# Side-chain swaps in a minibinder against DNA phosphorothioation-associated protein 4

The target is DNA phosphorothioation-associated protein 4 from Flavobacteriaceae.

Target sequence: MTAQEFKSNITTKRPRYADSRIPLLEAFSEKGSRNADYSRFGPIYELYIYAMMLGIKRKTRLPLPPRNLTSDFLELGKWKRDSSLVDFLLMIIFTQTEDLSFDWNELEDMEEEQLNKVVSEVITLIEEYANGGLEYLETLWQKGELDTSHYMFIDLYKNLN

Starting binder: MTPNERTAERMLVALDKLTGPDDSRSVRAKRALARRIRRDPNVDPVEVYMEFFAEMEREERRR

Predicted complex (target, then binder):
């Protein structure tokens, strides 16, 4: 079944972010904070997913800069021990964007070359929506308007409407 | 069919493809979605799924 092969290929990919986003990612992700009063995301990938959700809700995709100005995460399948995170990302992409060139029925009939193309398409959507969301967060941060007291990714997402 | 009903239908198909119809997390997600839509047909199904995912995350952190 190619649906499981598709998911397996997605788990091996390493989404990228622009190096220019590193200050934001580090400022708002937990990396051994000693102060309990800080409102921060946990691992950096939590902020990245949050940014992707913002980009999707705001309908903002931004291309990444050239690869030499980007960094990547660990493989998606290694962000958490189970597949729940990958299932979440794919659920969001398939239900919230009209950018995909295929549906689930087409996926099952694809050959390896077609499958690799659609895997790359999905990773690009994740990266570009995340970059759009990170730009929005960076703009708020530069204005002194970024409030992370409700930084669980669902709370800020809900407040955008 | 409303846009929200179309989205919910797509979510049900995606859950079945990603995890299989009998996966306990998939079953819980479907029940949560169905319950919320019955109570408020205008709810955004994605928000329901995101709330479910956030709750799963909190459960994993409690140990």
């Amino acid at each position: 079944m190619t649906a499981q092969e598709f998911k397996s290929n997605i788990t091996t990919k390493r989404p990228r972010y622009a190096d220019s986003r590193i200050p934001l990612l580090e400022a708002f992700s937990e990396k051994g904070s000693r102060n309990a009063d800080y409102s921060r995301f946990g691992p950096i990938y939590e902020l990245y997913i949050y940014a992707m959700m913002l980009g999707i809700k705001r309908k903002t995709r931004l291309p990444l800069p050239p690869r030499n100005l980007t960094s990547d995460f660990l493989e998606l399948g290694k962000w958490k021990r189970d597949s729940s995170l990958v299932d979440f990302l794919l659920m969001i992409i398939f239900t919230q964007t009209e950018d995909l060139s295929f549906d689930w029925n087409e996926l099952e009939d694809m050959e390896e070359e077609q499958l690799n193309k659609v895997v790359s398409e999905v990773i690009t959507l994740i990266e570009e929506y995340a970059n759009g969301g990170l730009e929005y967060l960076e703009t708020l941060w530069q204005k002194g308007e970024l409030d992370t007291s409700h930084y669980m990714f669902i709370d800020l997402y809900k407040n955008l409407n | 069919m409303t846009p929200n009903e179309r989205t919910a239908e797509r979510m049900l198909v995606a859950l079945d493809k990603l995890t299989g119809p009998d996966d306990s997390r998939s079953v819980r997600a479907k029940r949560a979605l169905a319950r919320r839509i019955r109570r408020d047909p205008n709810v955004d199904p994605v928000e329901v799924y995101m709330e479910f995912f956030a709750e799963m995350e909190r459960e994993e952190r409690r140990r």

All structures and binding outcomes here are computed predictions, not measurements.

## Pro45 to Val, Glu51 to Gln

These binder swaps are predicted to tighten binding greatly, making this variant the current lead. The starting design has no reliable placement; now Val45 rests against target Gln96, while Gln51 finds no consistent partner. Removing a proline or a negative charge may help, but the effects cannot be separated.

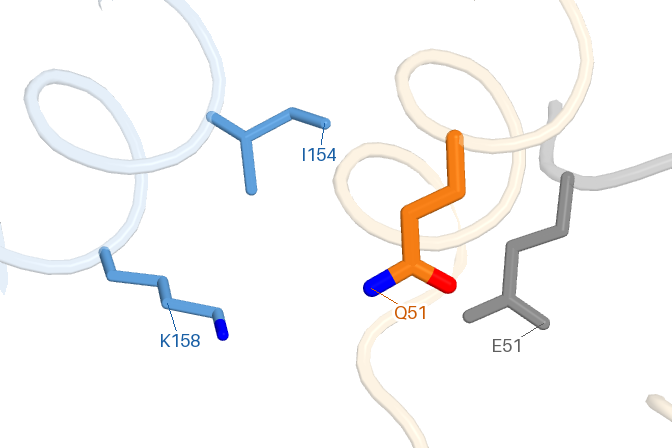
Glu51 to Gln near target Ile154 and Lys158, with the old side chain gray, the new one orange and target residues blue. Here and below, any dashes link polar atoms that lie close in one sampled model; the description keeps to bonds found in a majority of the models.

## Ala14 to Ile, Lys17 to Arg

Modeling places this pair above the current lead, and both carry forward. Before and after, both positions touch target Trp104, and position 17 forms a salt bridge with target Glu108. Larger side chains may fit better, though the unchanged partners leave the gain unexplained.

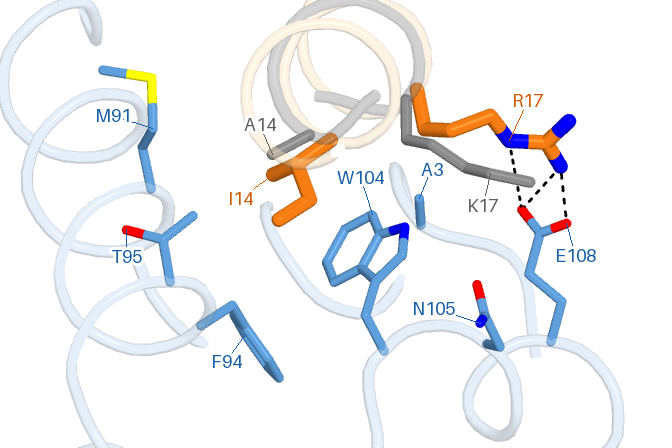
Ala14 to Ile and Lys17 to Arg near target Trp104 and Glu108.

## Leu18 to Glu, Thr19 to Asp, Leu33 to Ile, Glu47 to Lys

Introducing these swaps brings a steep decline in predicted binding. Position 18 leaves target Lys7, Asp87, Leu90 and Trp104, and the binder shifts. Glutamate probably suits that partly hydrophobic site poorly. New contacts, including Asp19 with target Ser84 and Ile33 with target Phe88, do not compensate.

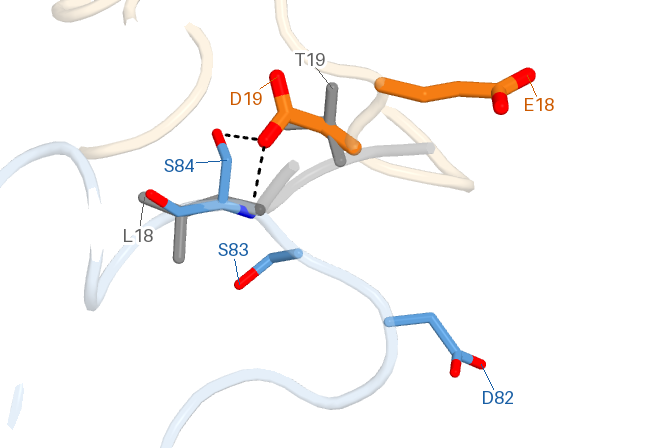
Leu18 to Glu and Thr19 to Asp near target Asp82, Ser83 and Ser84, with the old binder overlaid on the new pose.

## Leu18 to Val, Gly20 to Ser, Asp44 to Leu, Phe53 to Ala

With these swaps, the binder is expected to bind far less readily, and it cannot be placed reliably. Likely costs include shrinking Leu18, removing the Phe53 ring from target Ile49, Met53 and Phe88, and breaking the Asp44 salt bridge to target Lys57.

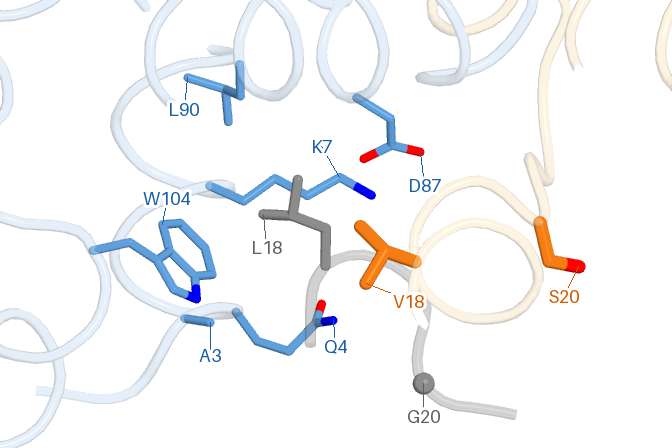
Leu18 to Val and Gly20 to Ser, overlaid on the earlier pose, near target Gln4, Leu90 and Trp104.

## Ser26 to Asp, Val46 to Leu, Glu47 to Leu, Glu57 to Gln

The prediction for this set is enhanced binding, and it becomes the current lead. Leu46 adds target Ile56 and Tyr157 to valine's partners, while Leu47 trades target Asn161 for Tyr157 and Lys158. Gln57 gives up a salt bridge but hydrogen-bonds to target Tyr45, Glu46 and Lys80, and Asp26 bonds to the backbone of target Ser84. Broader hydrophobic packing and less repulsion from Glu46 may both contribute.

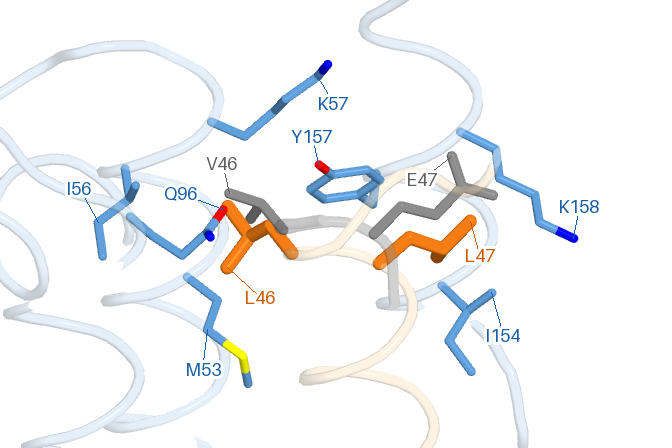
Val46 to Leu and Glu47 to Leu near target Ile56, Tyr157 and Lys158.

## Ile14 to Ala, Asp26 to Ser

These two reversions make for a worse predicted binder. Ala14 still touches target Trp104, but Ser26 only grazes target Ser84, and the salt bridge from binder Arg10 to target Asp103 disappears. Either swap could be responsible.

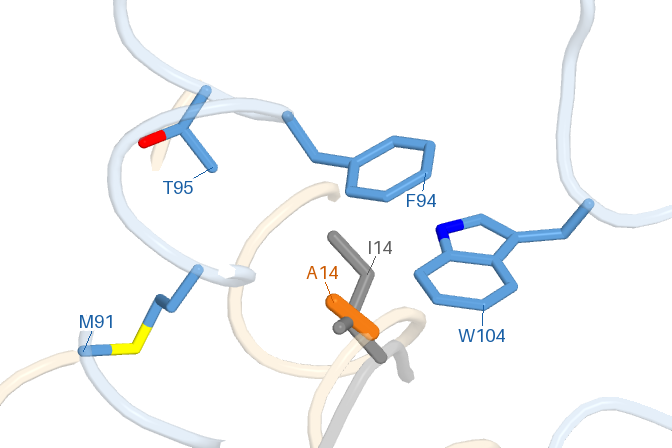
Ile14 to Ala near target Met91, Phe94 and Trp104.

## Ile14 to Phe, Leu47 to Trp

The aromatic pair is predicted to leave binding much weaker. Phe14 additionally reaches target Leu90, Met91 and Phe94, and Trp47 adds target Ile154. However, binder Leu15 loses target Met91, and binder Leu18 loses its backbone hydrogen bond to target Lys7. The bulk may displace neighboring contacts.

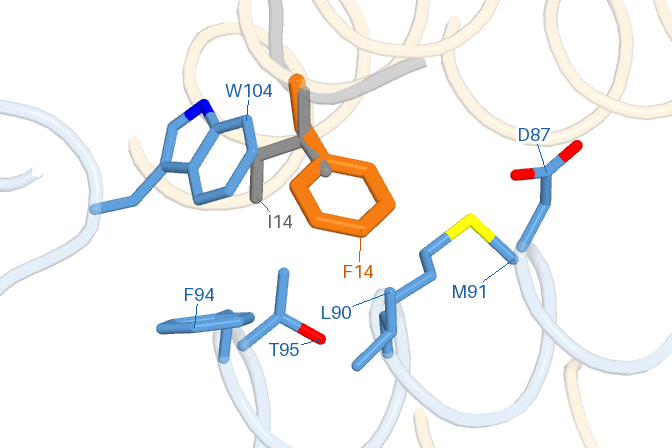
Ile14 to Phe near target Leu90, Met91, Phe94 and Trp104.

## Leu46 to Glu, Gln57 to Asp

Modeling puts these acidic swaps far below the current lead. Binder position 46 loses target Met53, Gln96 and Tyr157, suggesting that charge suits this patch poorly. Binder Asp57 exchanges glutamine's hydrogen bonds for a salt bridge with target Lys80 and faces the like charge of target Glu46.

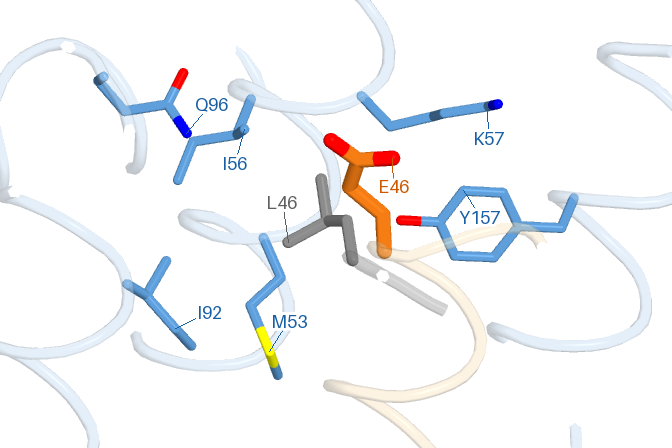
Leu46 to Glu near target Met53, Ile56, Lys57 and Tyr157.

## Asp26 to Lys, Lys30 to Arg, Met56 to Tyr, Glu60 to Arg

Together these swaps bring a large drop in predicted binding, with no dependable pose. In the current lead, Asp26 and Lys30 hydrogen-bond to the backbone of target Ser84, and Glu60 pairs with target Lys80. The charge reversals may disrupt this arrangement.

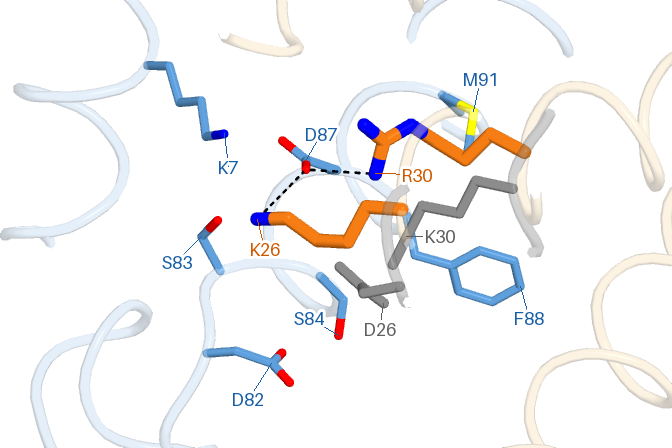
Asp26 to Lys and Lys30 to Arg near target Ser84, Asp87 and Phe88.

## Ile14 to Gln, Leu47 to Ile

Carrying this pair, the binder is expected to bind less readily. Ile47 keeps leucine's partners, and Gln14 adds target Phe94, but salt bridges to target Asp103 and Glu108 vanish. A polar amide may be a poorer match for the target's aromatic rings.

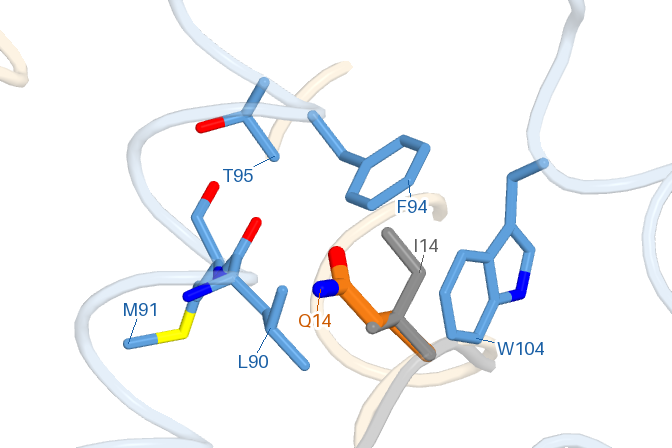
Ile14 to Gln near target Phe94 and Trp104.

## Met11 to Phe, Val13 to Leu, Asp26 to His, Met56 to Val

The prediction here is sharply reduced binding, and no convincing complex emerges. Binder Val13 and Met56 hardly engage the target in the current lead, so the likelier causes are disturbing Met11 against target Met91 or Asp26 against target Ser83 and Ser84.

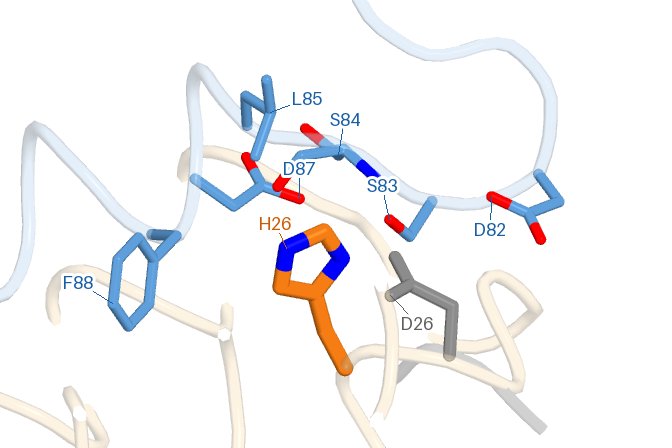
Asp26 to His, overlaid on the earlier pose, near target Ser83, Ser84 and Asp87.

## Leu46 to Tyr, Phe53 to Trp

These enlargements make for a far worse binder in the model. Binder Tyr46 gains a hydrogen bond to the target backbone but loses target Met53; binder Trp53 gains one too but loses target Tyr50. The larger rings may fit too poorly for the new bonds to compensate.

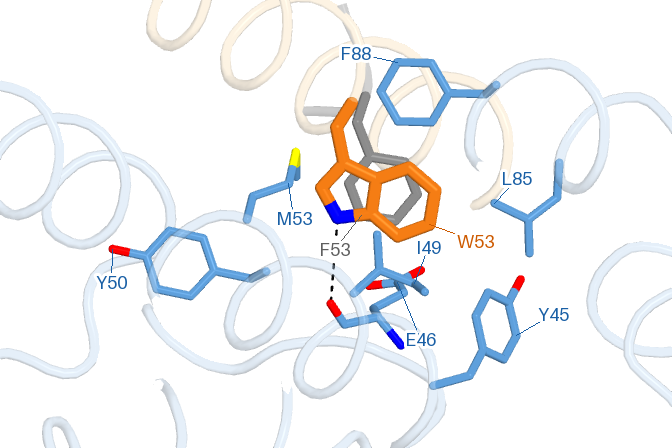
Phe53 to Trp near target Glu46, Ile49, Tyr50 and Phe88.

## Leu18 to Tyr, Arg61 to Glu

This pair is predicted to loosen binding. Tyr18 reaches target Ala3, Phe6 and Phe94 but gives up Asp87 and Trp104. Glu61 replaces a salt bridge to target Glu46 with a like-charge encounter, which plausibly contributes to the decline.

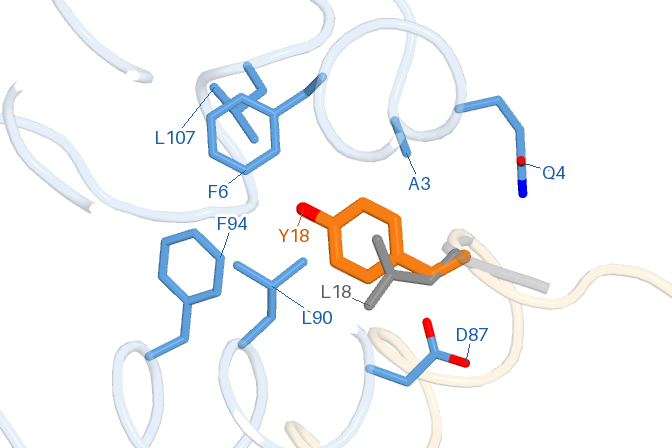
Leu18 to Tyr near target Ala3, Phe6, Leu90 and Phe94.

## Asp26 to Ser, Leu46 to Val

Modeling ranks these reversions below the current lead. Ser26 can hydrogen-bond to target Ser84, but Val46 loses target Ile56, Gln96 and Tyr157. This suggests that leucine's reach matters, although its effect is not isolated.

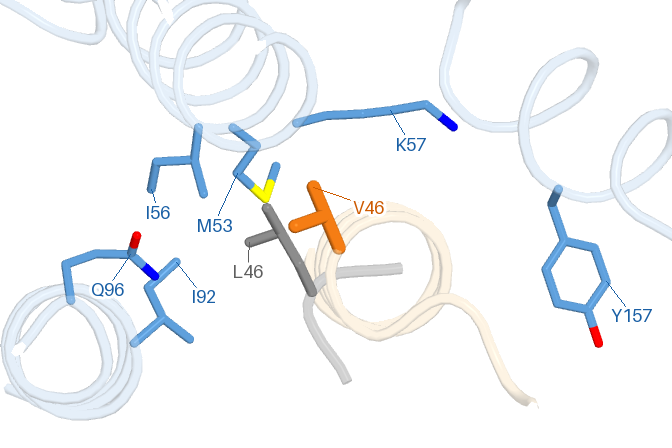
Leu46 to Val near target Ile56, Gln96 and Tyr157.

## Arg17 to Tyr, Asp26 to Tyr, Asp44 to Phe, Arg61 to Asn

Introducing this set causes a severe fall in predicted binding and leaves the pose uncertain. The swaps remove charges that pair with target Glu108, Lys57 and Glu46. Those losses, or the added aromatic bulk, could explain the result.

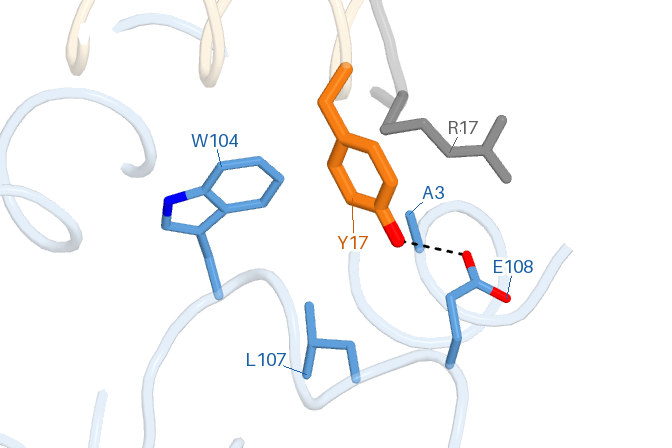
Arg17 to Tyr near target Trp104 and Glu108.

## Gln57 to Glu, Glu60 to Asp

With these swaps, the binder is expected to bind about as before, and the current lead is retained. Asp60 preserves the salt bridge to target Lys80. Glu57 adds another, perhaps offsetting repulsion from target Glu46. Binder Asp26 loses its contacts without an evident net penalty.

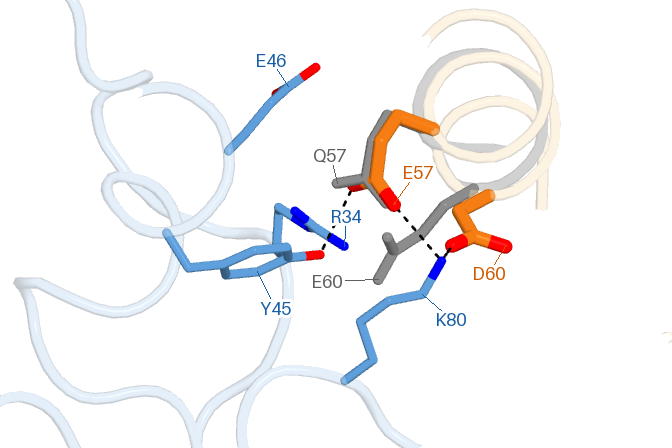
Gln57 to Glu and Glu60 to Asp near target Tyr45, Glu46 and Lys80.

## Leu18 to Gln, Tyr49 to Trp

This combination makes for a poorer predicted binder. Gln18 keeps the backbone hydrogen bonds but no longer lies against target Lys7 or Trp104. Trp49 loses tyrosine's hydrogen bonds to target Thr95 and the Met91 backbone. Both losses may matter.

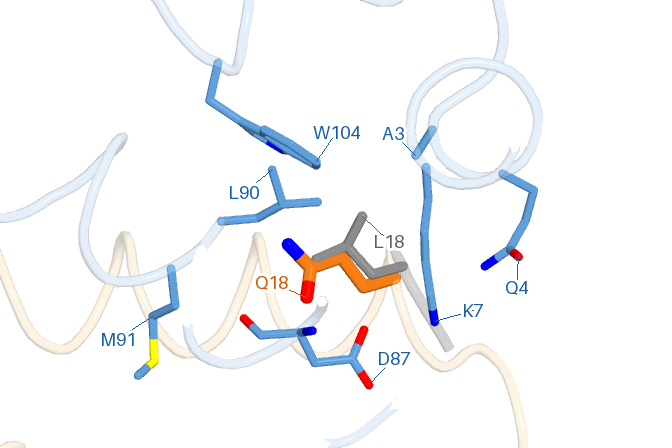
Leu18 to Gln near target Lys7, Leu90 and Trp104.

## The final design and what the predictions favor

The best predicted design combines Ala14 to Ile, Lys17 to Arg, Ser26 to Asp, Pro45 to Val, Val46 to Leu, Glu47 to Leu, Glu51 to Gln and Glu57 to Gln.

Final binder: MTPNERTAERMLVILDRLTGPDDSRDVRAKRALARRIRRDPNVDVLLVYMQFFAEMQREERRR

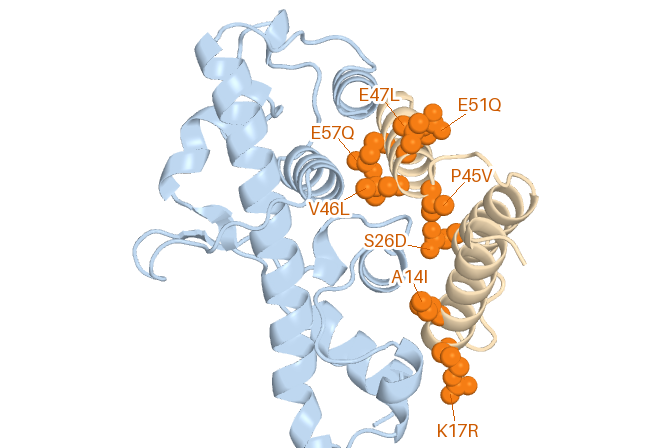
The final complex, with the target pale blue, the binder pale orange and side chains that differ from the start as orange spheres.

Because every variant combines swaps, preferences at single positions are inferences. The predictions favor closely fitted hydrophobic side chains. On the binder's first helix, Ile14 and Leu18 cover target Trp104. On its third, Leu46, Leu47 and Met50 meet target Tyr157, while Tyr49 and Phe53 meet target Phe88, with the tyrosine also supplying hydrogen bonds.

Around this core, the predictions favor complementary charges: binder Arg17 and Arg61 opposite target Glu108 and Glu46, and acids at binder positions 44 and 60 opposite target Lys57 and Lys80. Binder position 57 appears to accept glutamine or glutamate, and position 26 tentatively favors aspartate.

The predictions argue against reversing these charges, putting polar side chains at binder positions 14, 18 or 46, and shrinking or enlarging the core residues, even when a larger ring reaches more of the target.